# Mutating a minibinder against a DUF2384 domain-containing protein

The starting design was a 66-residue, three-helix minibinder against a DUF2384 domain-containing protein from a Saprospiraceae bacterium. All structures and binding changes described here were computed predictions, and none was measured.

Target sequence: MQNPINYSIKSEPLLWVIHDPSAVYEGDIISSIRKGITRRQFMAFVKEVKQSVSALAEVIPASYSSLTKKDRYDKATSERMVELAEVFAQGSEVFGDVTKFNSWLESTSQPLGGVTPFSLLDTSIGISLVKDELGNIDHGIIA

Starting design: MFEELEKLAEKVMKEAKENVSKGKIQIFFLLIFLEEIIDEAEKEGDEEGAEKYKKLLEKLFEFVES

Binder helix 2 lay at the centre of the interface. Its F28, F29, I32 and F33 met a largely nonpolar target surface that included L14, I29, I37, F45 and A85. Binder E35 and D39 formed salt bridges with target K35, and E35 also paired with target R72. In the preceding loop, binder I25 rested on target F88 and A89. Along helix 3, binder F61 lay against target R40 and Q41, while binder E58 and E65 paired with that same arginine.

Each mutant was made from the reference, meaning the best design so far, and compared with it. Mutations always refer to binder positions.

Mutant 1. Relative to the starting design, I25T was predicted to favor complex formation. Isoleucine had lain against target F88 and A89. Threonine kept the A89 contact and made a backbone hydrogen bond to target E48. The pose shifted, bringing binder F28 onto target I37 and costing binder L31 its hydrogen bond to target Q41. A smaller, more polar loop residue may have let the binder settle more comfortably. This mutant became the reference.

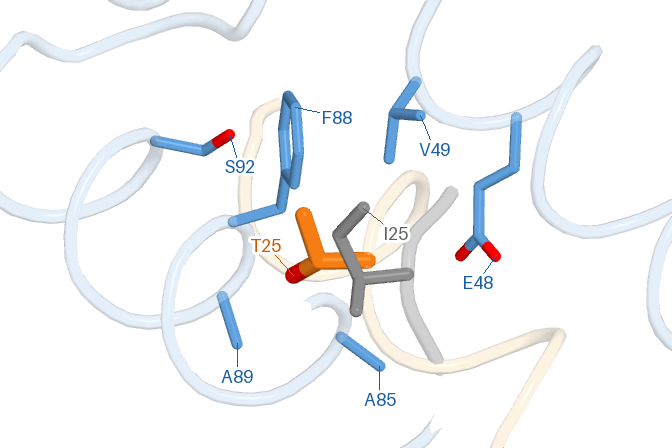
I25T near target E48, F88 and A89, with the old side chain in gray, the new one in orange and target residues in blue. In every panel, a dashed line is a polar contact in that particular model; the discussion ignores those that don't recur across predictions.

Mutant 2. F61Y appeared neutral for predicted binding. Tyrosine sat against target R40 and Q41 as phenylalanine had, suggesting that the shared ring did the work on helix 3 and the hydroxyl added little. Binder S66 lost its backbone hydrogen bond to target K47 without an evident net cost. The mutation was not kept.

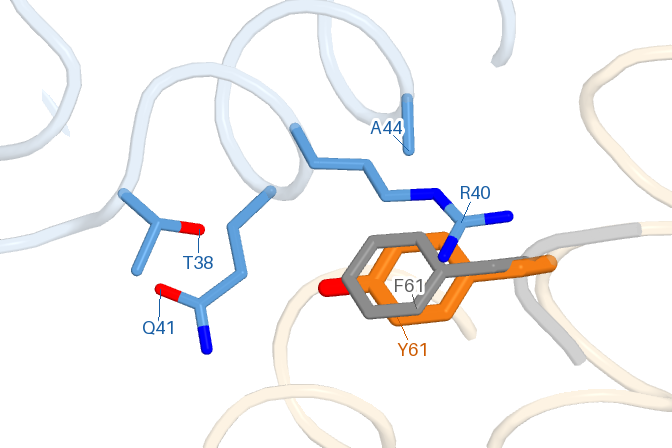
F61Y beside target T38, R40, Q41 and A44.

Mutant 3. L5M/F29L/E58Y was expected to bind far less avidly than the reference, which was retained. Binder F29 had touched target W16, A85 and E86, binder E58 had paired with target R40, and binder L5 had only grazed target Y25. The mutant could not be placed reliably, so its contacts were unknown. Losing the ring or the salt bridge could plausibly explain the result.

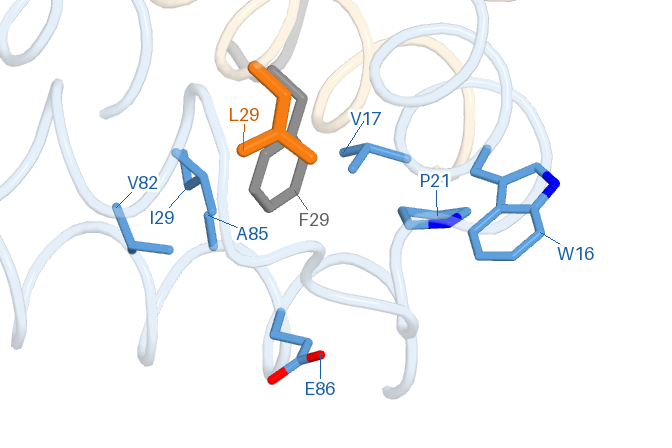
F29L among target W16, V17, A85 and E86.

Mutant 4. Predicted affinity after F28N/F61D/V64Y stood far below that of the reference. Binder F28 had nestled among target I37, Q41, F45 and A85, binder F61 against target R40 and Q41, and binder V64 against target A44. No dependable pose emerged. Exchanging two rings for short polar groups probably removed much of the packing, although the bulkier residue at 64 might also have interfered. The mutant was dropped.

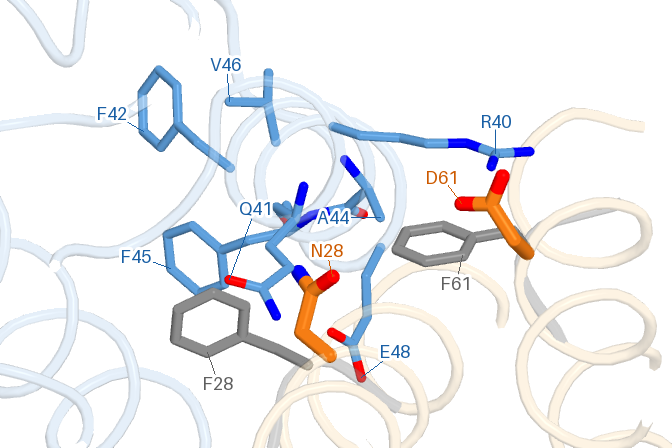
F28N and F61D laid onto the earlier design's pose, near target R40, Q41 and F45.

Mutant 5. Relative to the reference, L31V/F33Y/E35S/E65P was predicted to strongly disfavor complex formation, and it was set aside. Its position on the target was uncertain. The mutations removed the charges that had linked binder E35 to target K35 and R72, and binder E65 to target R40. They also added a hydroxyl to binder F33, whose neighbors included target I9, W16 and I18, and shortened the lightly engaged binder L31. The missing salt bridges were reasonable suspects, but neither acid was tested alone.

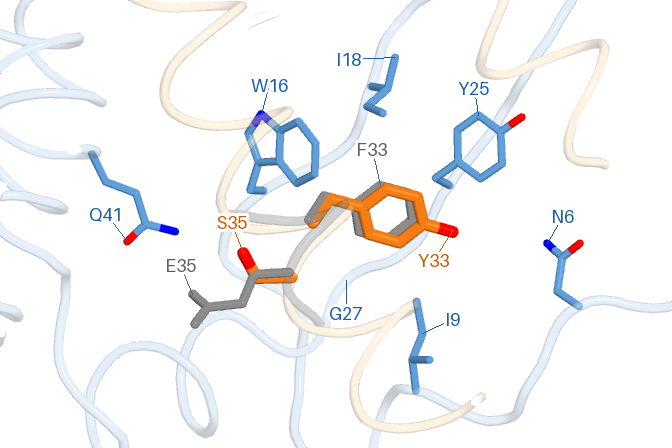
F33Y and E35S laid onto the earlier design's pose, near target I9, W16, I18 and Q41.

Mutant 6. I32L/E36N/F61Y appeared to help predicted binding. In a shifted pose, binder L32 kept target I37 and exchanged target I29 for Q41. Binder N36 preserved a hydrogen bond to the backbone of target D28 and added others to target S32 and K35. A neutral amide may have suited the neighborhood of that aspartate better than another acid. Binder Y61 also reached target A44, though its earlier neutral result pointed toward the helix 2 mutations or a joint effect. All three entered the new reference.

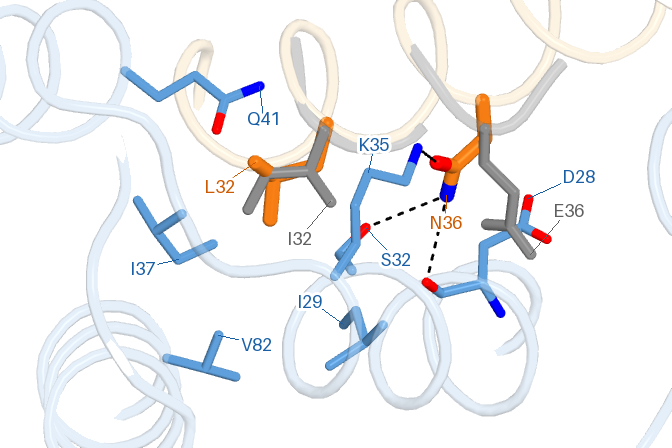
E36N and I32L beside target D28, S32, K35, I37 and Q41.

Mutant 7. Y61D was expected to bind far less avidly than the reference. The tyrosine had covered target R40, Q41 and A44, whereas the aspartate mutant had no trustworthy placement. This single mutation isolated the importance of position 61. An acid near an arginine can look attractive, but the site apparently needed a broad packing surface more than another charge. Tyrosine stayed.

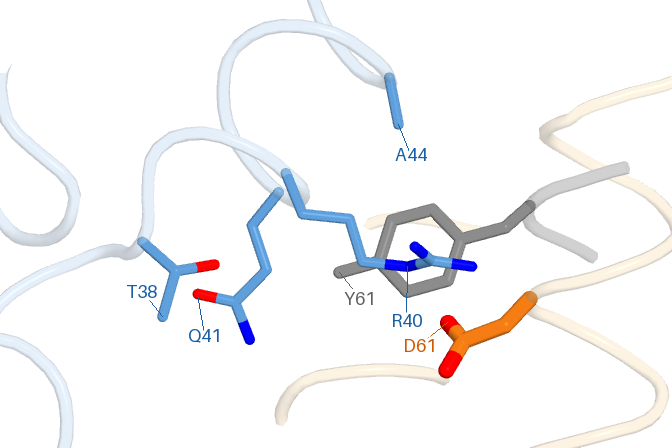
Y61D beside target T38, R40, Q41 and A44.

Mutant 8. Computed affinity after G23Q/L32M/F33L stood below that of the reference. In the loop, binder Q23 gained backbone hydrogen bonds with target S92 and G96, where glycine had made only glancing contacts nearby. Binder M32 kept target I37 and traded target Q41 for I29 and V82. Binder L33 held target L14 but lost target Y25 and D28. The lost packing may have outweighed the new bonds, and none of the mutations was kept.

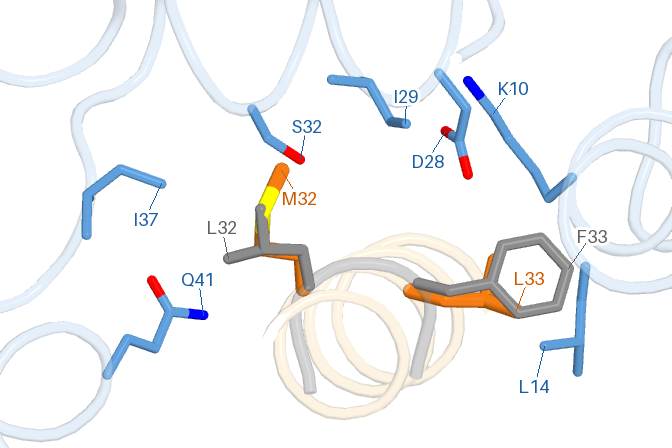
L32M and F33L near target L14, D28, I29, I37 and Q41.

Mutant 9. Relative to the reference, N19Q/K22P/I27L/F28I was predicted to greatly disfavor complex formation. Binder N19 and K22 had only brushed the target, but binder I27 and F28 had both made backbone hydrogen bonds to target E48, with the ring seated by target F45 and A85. No reliable pose remained. Isoleucine may have filled the ring's site poorly, or proline may have distorted the loop. The reference was unchanged.

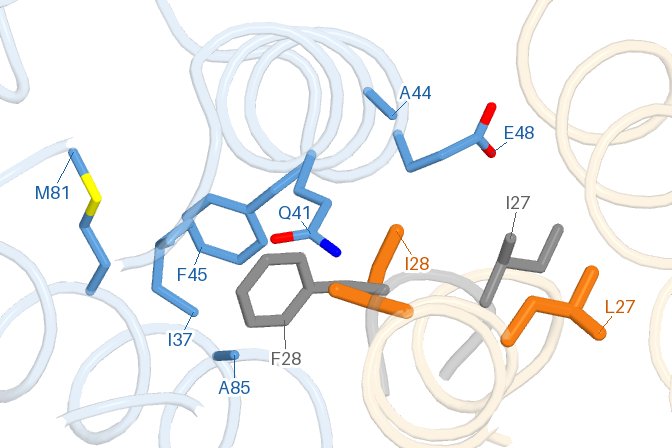
F28I and I27L near target I37, F45, E48 and A85.

Mutant 10. E4H/F29P/E35W/D39N appeared to hurt predicted binding severely, and the mutant, which could not be positioned with confidence, was discarded. Binder E4 had lacked a stable partner, but binder F29 had touched target A85 and E86, and binder E35 and D39 had paired with target R72 and K35, respectively. Both charges were now gone, and proline, which cannot donate a backbone hydrogen bond, may also have disturbed helix 2.

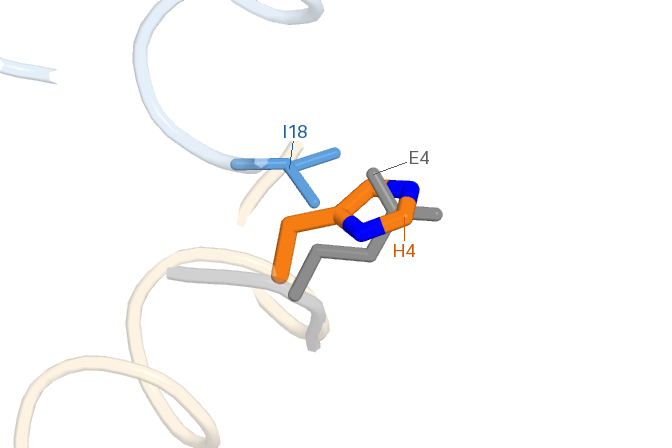
E4H laid onto the earlier design's pose, with target I18.

Mutant 11. L5V/K24V/L34I/E44L was expected to bind more avidly than the reference. As the pose shifted, binder residue 24 left target E93 for F88, S92 and V98. Two previously unengaged positions found partners: binder V5 met target L14, and binder L44 met target I5 and Y7. Binder M1 and E4 also gained contacts around target S11, while position 34 still had no lasting contact. Broader nonpolar coverage probably helped, though no mutation could be credited alone. All four were carried into the new reference.

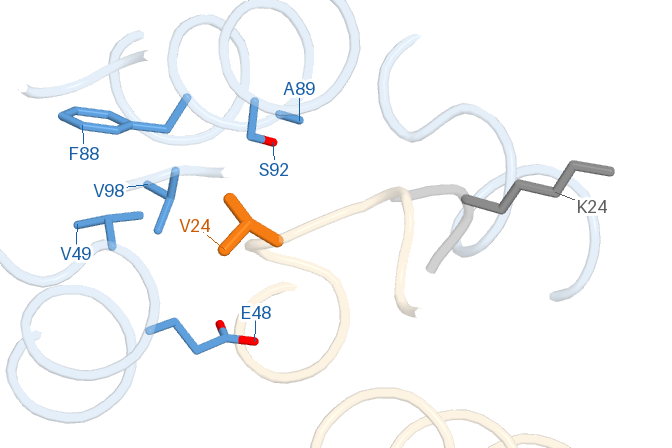
K24V with the old binder laid onto the new pose, near target F88, S92 and V98.

Mutant 12. Modelled affinity after G23S/Q26K/F33K stood about level with that of the reference, which stayed in place. Binder residue 26 lost its hold on target I18 and, like binder S23, merely skimmed target E48. Binder K33 kept target I9, lost target L14 and formed a salt bridge with target D28. That charge pair may have compensated for the missing ring.

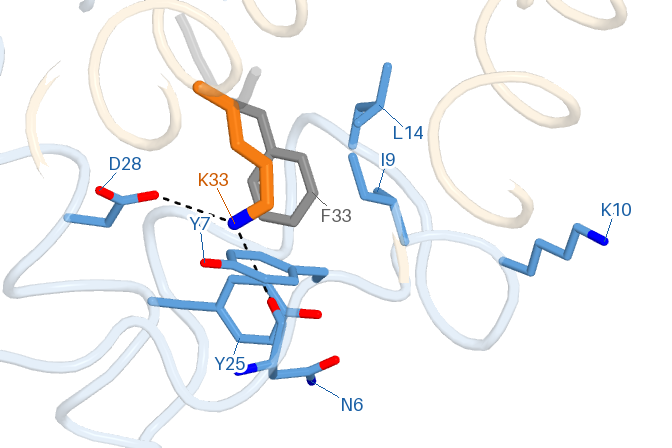
F33K beside target I9, L14 and D28.

Mutant 13. Relative to the reference, E40H/E58W/E65D was predicted to disfavor complex formation. Binder E40 had hydrogen-bonded to target S8 and the backbone of S8 and I9, whereas histidine only leaned on target Y7. On helix 3, both salt bridges to target R40 disappeared: tryptophan carried no charge, and aspartate was perhaps too short. These polar losses offered a likely explanation, and the mutant was not kept.

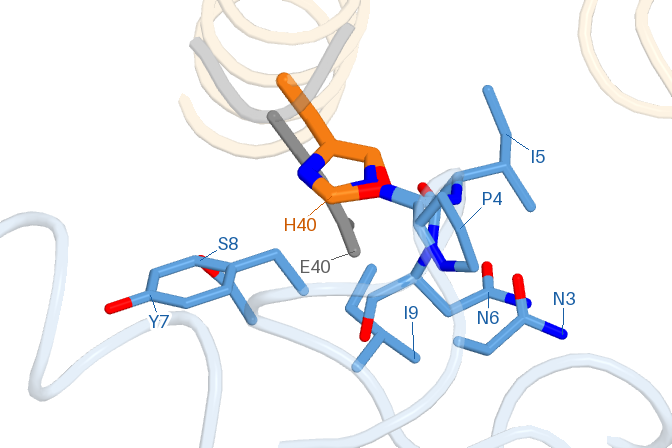
E40H near target Y7, S8 and I9.

Mutant 14. F33L/A41P/Y61I appeared to hurt predicted binding greatly and was dropped. Binder residue 33 exchanged target I9, L14 and D28 for Y25. Binder P41 lost alanine's contact with target Y7, and binder I61 kept target R40 but not Q41. Binder M1 also came away from the target. Proline may have disrupted helix 2 while the loss of two rings thinned the packing, but these effects could not be separated.

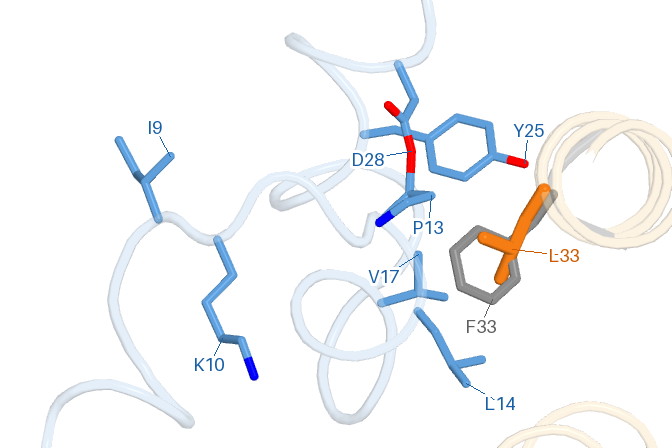
F33L among target I9, L14, Y25 and D28.

Mutant 15. A41T/L44F/D46Y/E58A was expected to bind less avidly than the reference. Binder A41, L44 and D46 had gathered around target Y7, the latter two also touching target I5, and binder E58 had paired with target R40. The pose moved, and none of the replacements held a persistent contact. Larger side chains may have fitted the target's N-terminal loop poorly, though the lost salt bridge could also have mattered. The reference was retained.

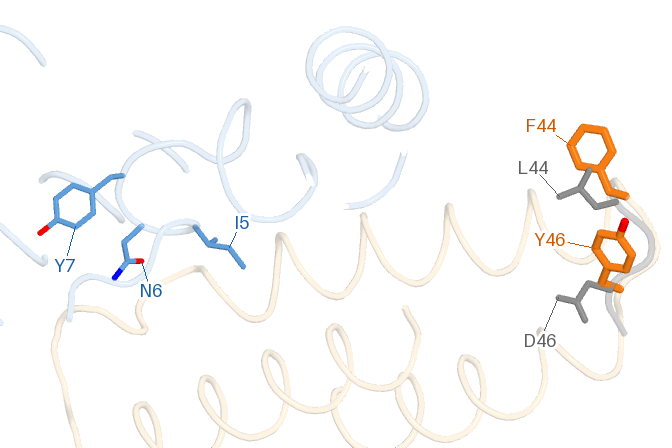
D46Y and L44F near target I5, N6 and Y7.

Mutant 16. Predicted affinity after S21N stood roughly level with that of the reference. Neither serine nor asparagine engaged the target consistently from this loop position, so a swap between small polar residues presumably had little to alter. A new contact between binder L31 and target Q41 brought no evident benefit, and serine stayed.

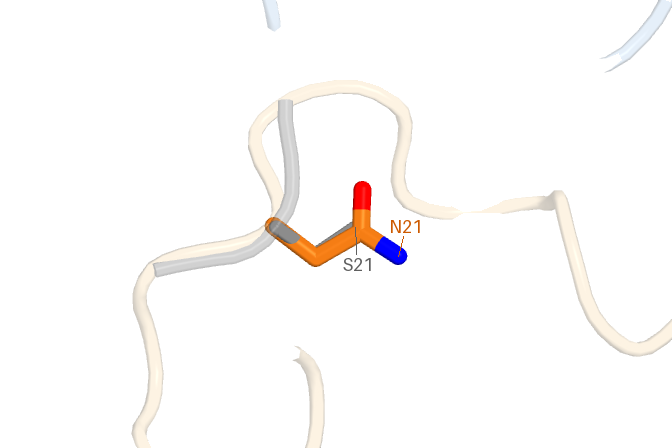
S21N, with no target residue close enough to be drawn.

Mutant 17. Relative to the reference, Q26K was predicted to leave complex formation essentially unaffected. Glutamine had touched target I18 and hydrogen-bonded to its backbone, while lysine only grazed target W16, P21 and E48. Binder F29 also lost target V17. The contacts did not explain the lack of a penalty, but the result agreed with mutant 12 in suggesting that this hydrogen bond was dispensable. The mutation was not adopted.

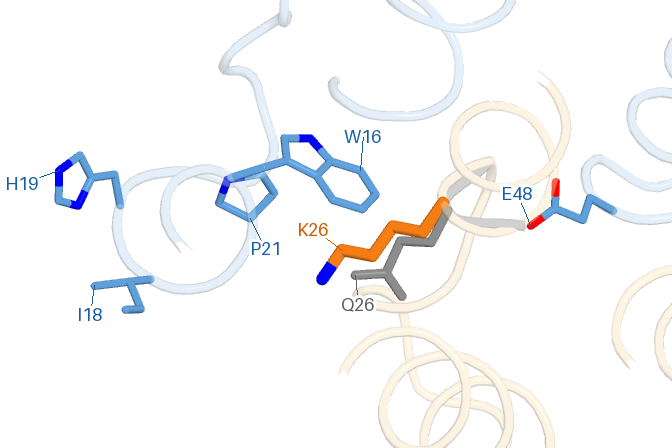
Q26K near target W16, I18, P21 and E48.

Mutant 18. L8V/I37L/E40P/E58R appeared to hurt predicted binding and was not kept. Binder V8 retained target L14 and I18 but lost L15. Binder positions 37 and 40 let go of the target loop from Y7 to I9, with proline unable to reproduce glutamate's hydrogen bonds. Binder R58 replaced the attraction to target R40 with a like charge and found no regular partner. Any of these losses could have contributed.

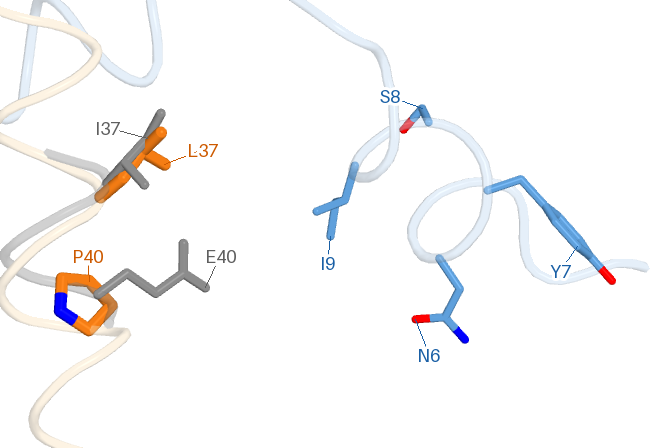
E40P and I37L beside target N6, Y7, S8 and I9.

The best design overall was mutant 11, which carried L5V/K24V/I25T/I32L/L34I/E36N/E44L/F61Y relative to the start. Its predicted binding was far better than that of the starting design, and its interface was modelled with confidence.

Final design: MFEEVEKLAEKVMKEAKENVSKGVTQIFFLLLFIENIIDEAEKLGDEEGAEKYKKLLEKLYEFVES

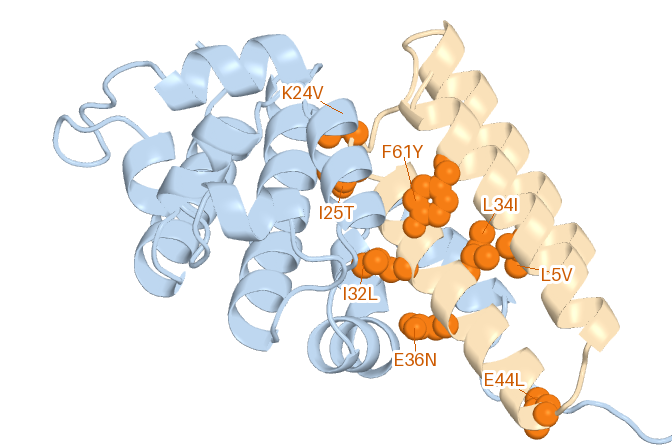
The whole final complex, with the target in pale blue, the binder in pale orange and side chains that differ from the start as orange spheres.

The predictions favored a binder with a nonpolar centre: F28 against target I37, F45 and A85, F29 against target V17, I29 and A85, and L32 beside target I37. They also favored phenylalanine or tyrosine at binder position 61, over target R40 and Q41. That position had the most direct evidence, since binder F28 and F29 were only ever replaced alongside other residues.

Around this centre, the favored design placed binder acids E35 and D39 by target K35, with E35 also reaching target R72, and binder E58 and E65 by target R40. Threonine at binder position 25 helped on its own. The neutral amide of binder N36 and the nonpolar V24 and L44 arrived within favorable combinations, and binder E40, L44 and D46 held the target's N-terminal loop. Binder positions 21 and 26 tolerated the polar swaps tried, and position 33 accepted a lysine near target D28 in one combination.

The predictions most clearly disfavored aspartate at binder position 61. With less certainty about individual causes, they also disfavored combinations that removed the rings at 28 or 29, gave up the acids facing the target's basic residues, put bulky aromatics at 44 and 46, or introduced proline into the binder's interface helices or the loop before helix 2.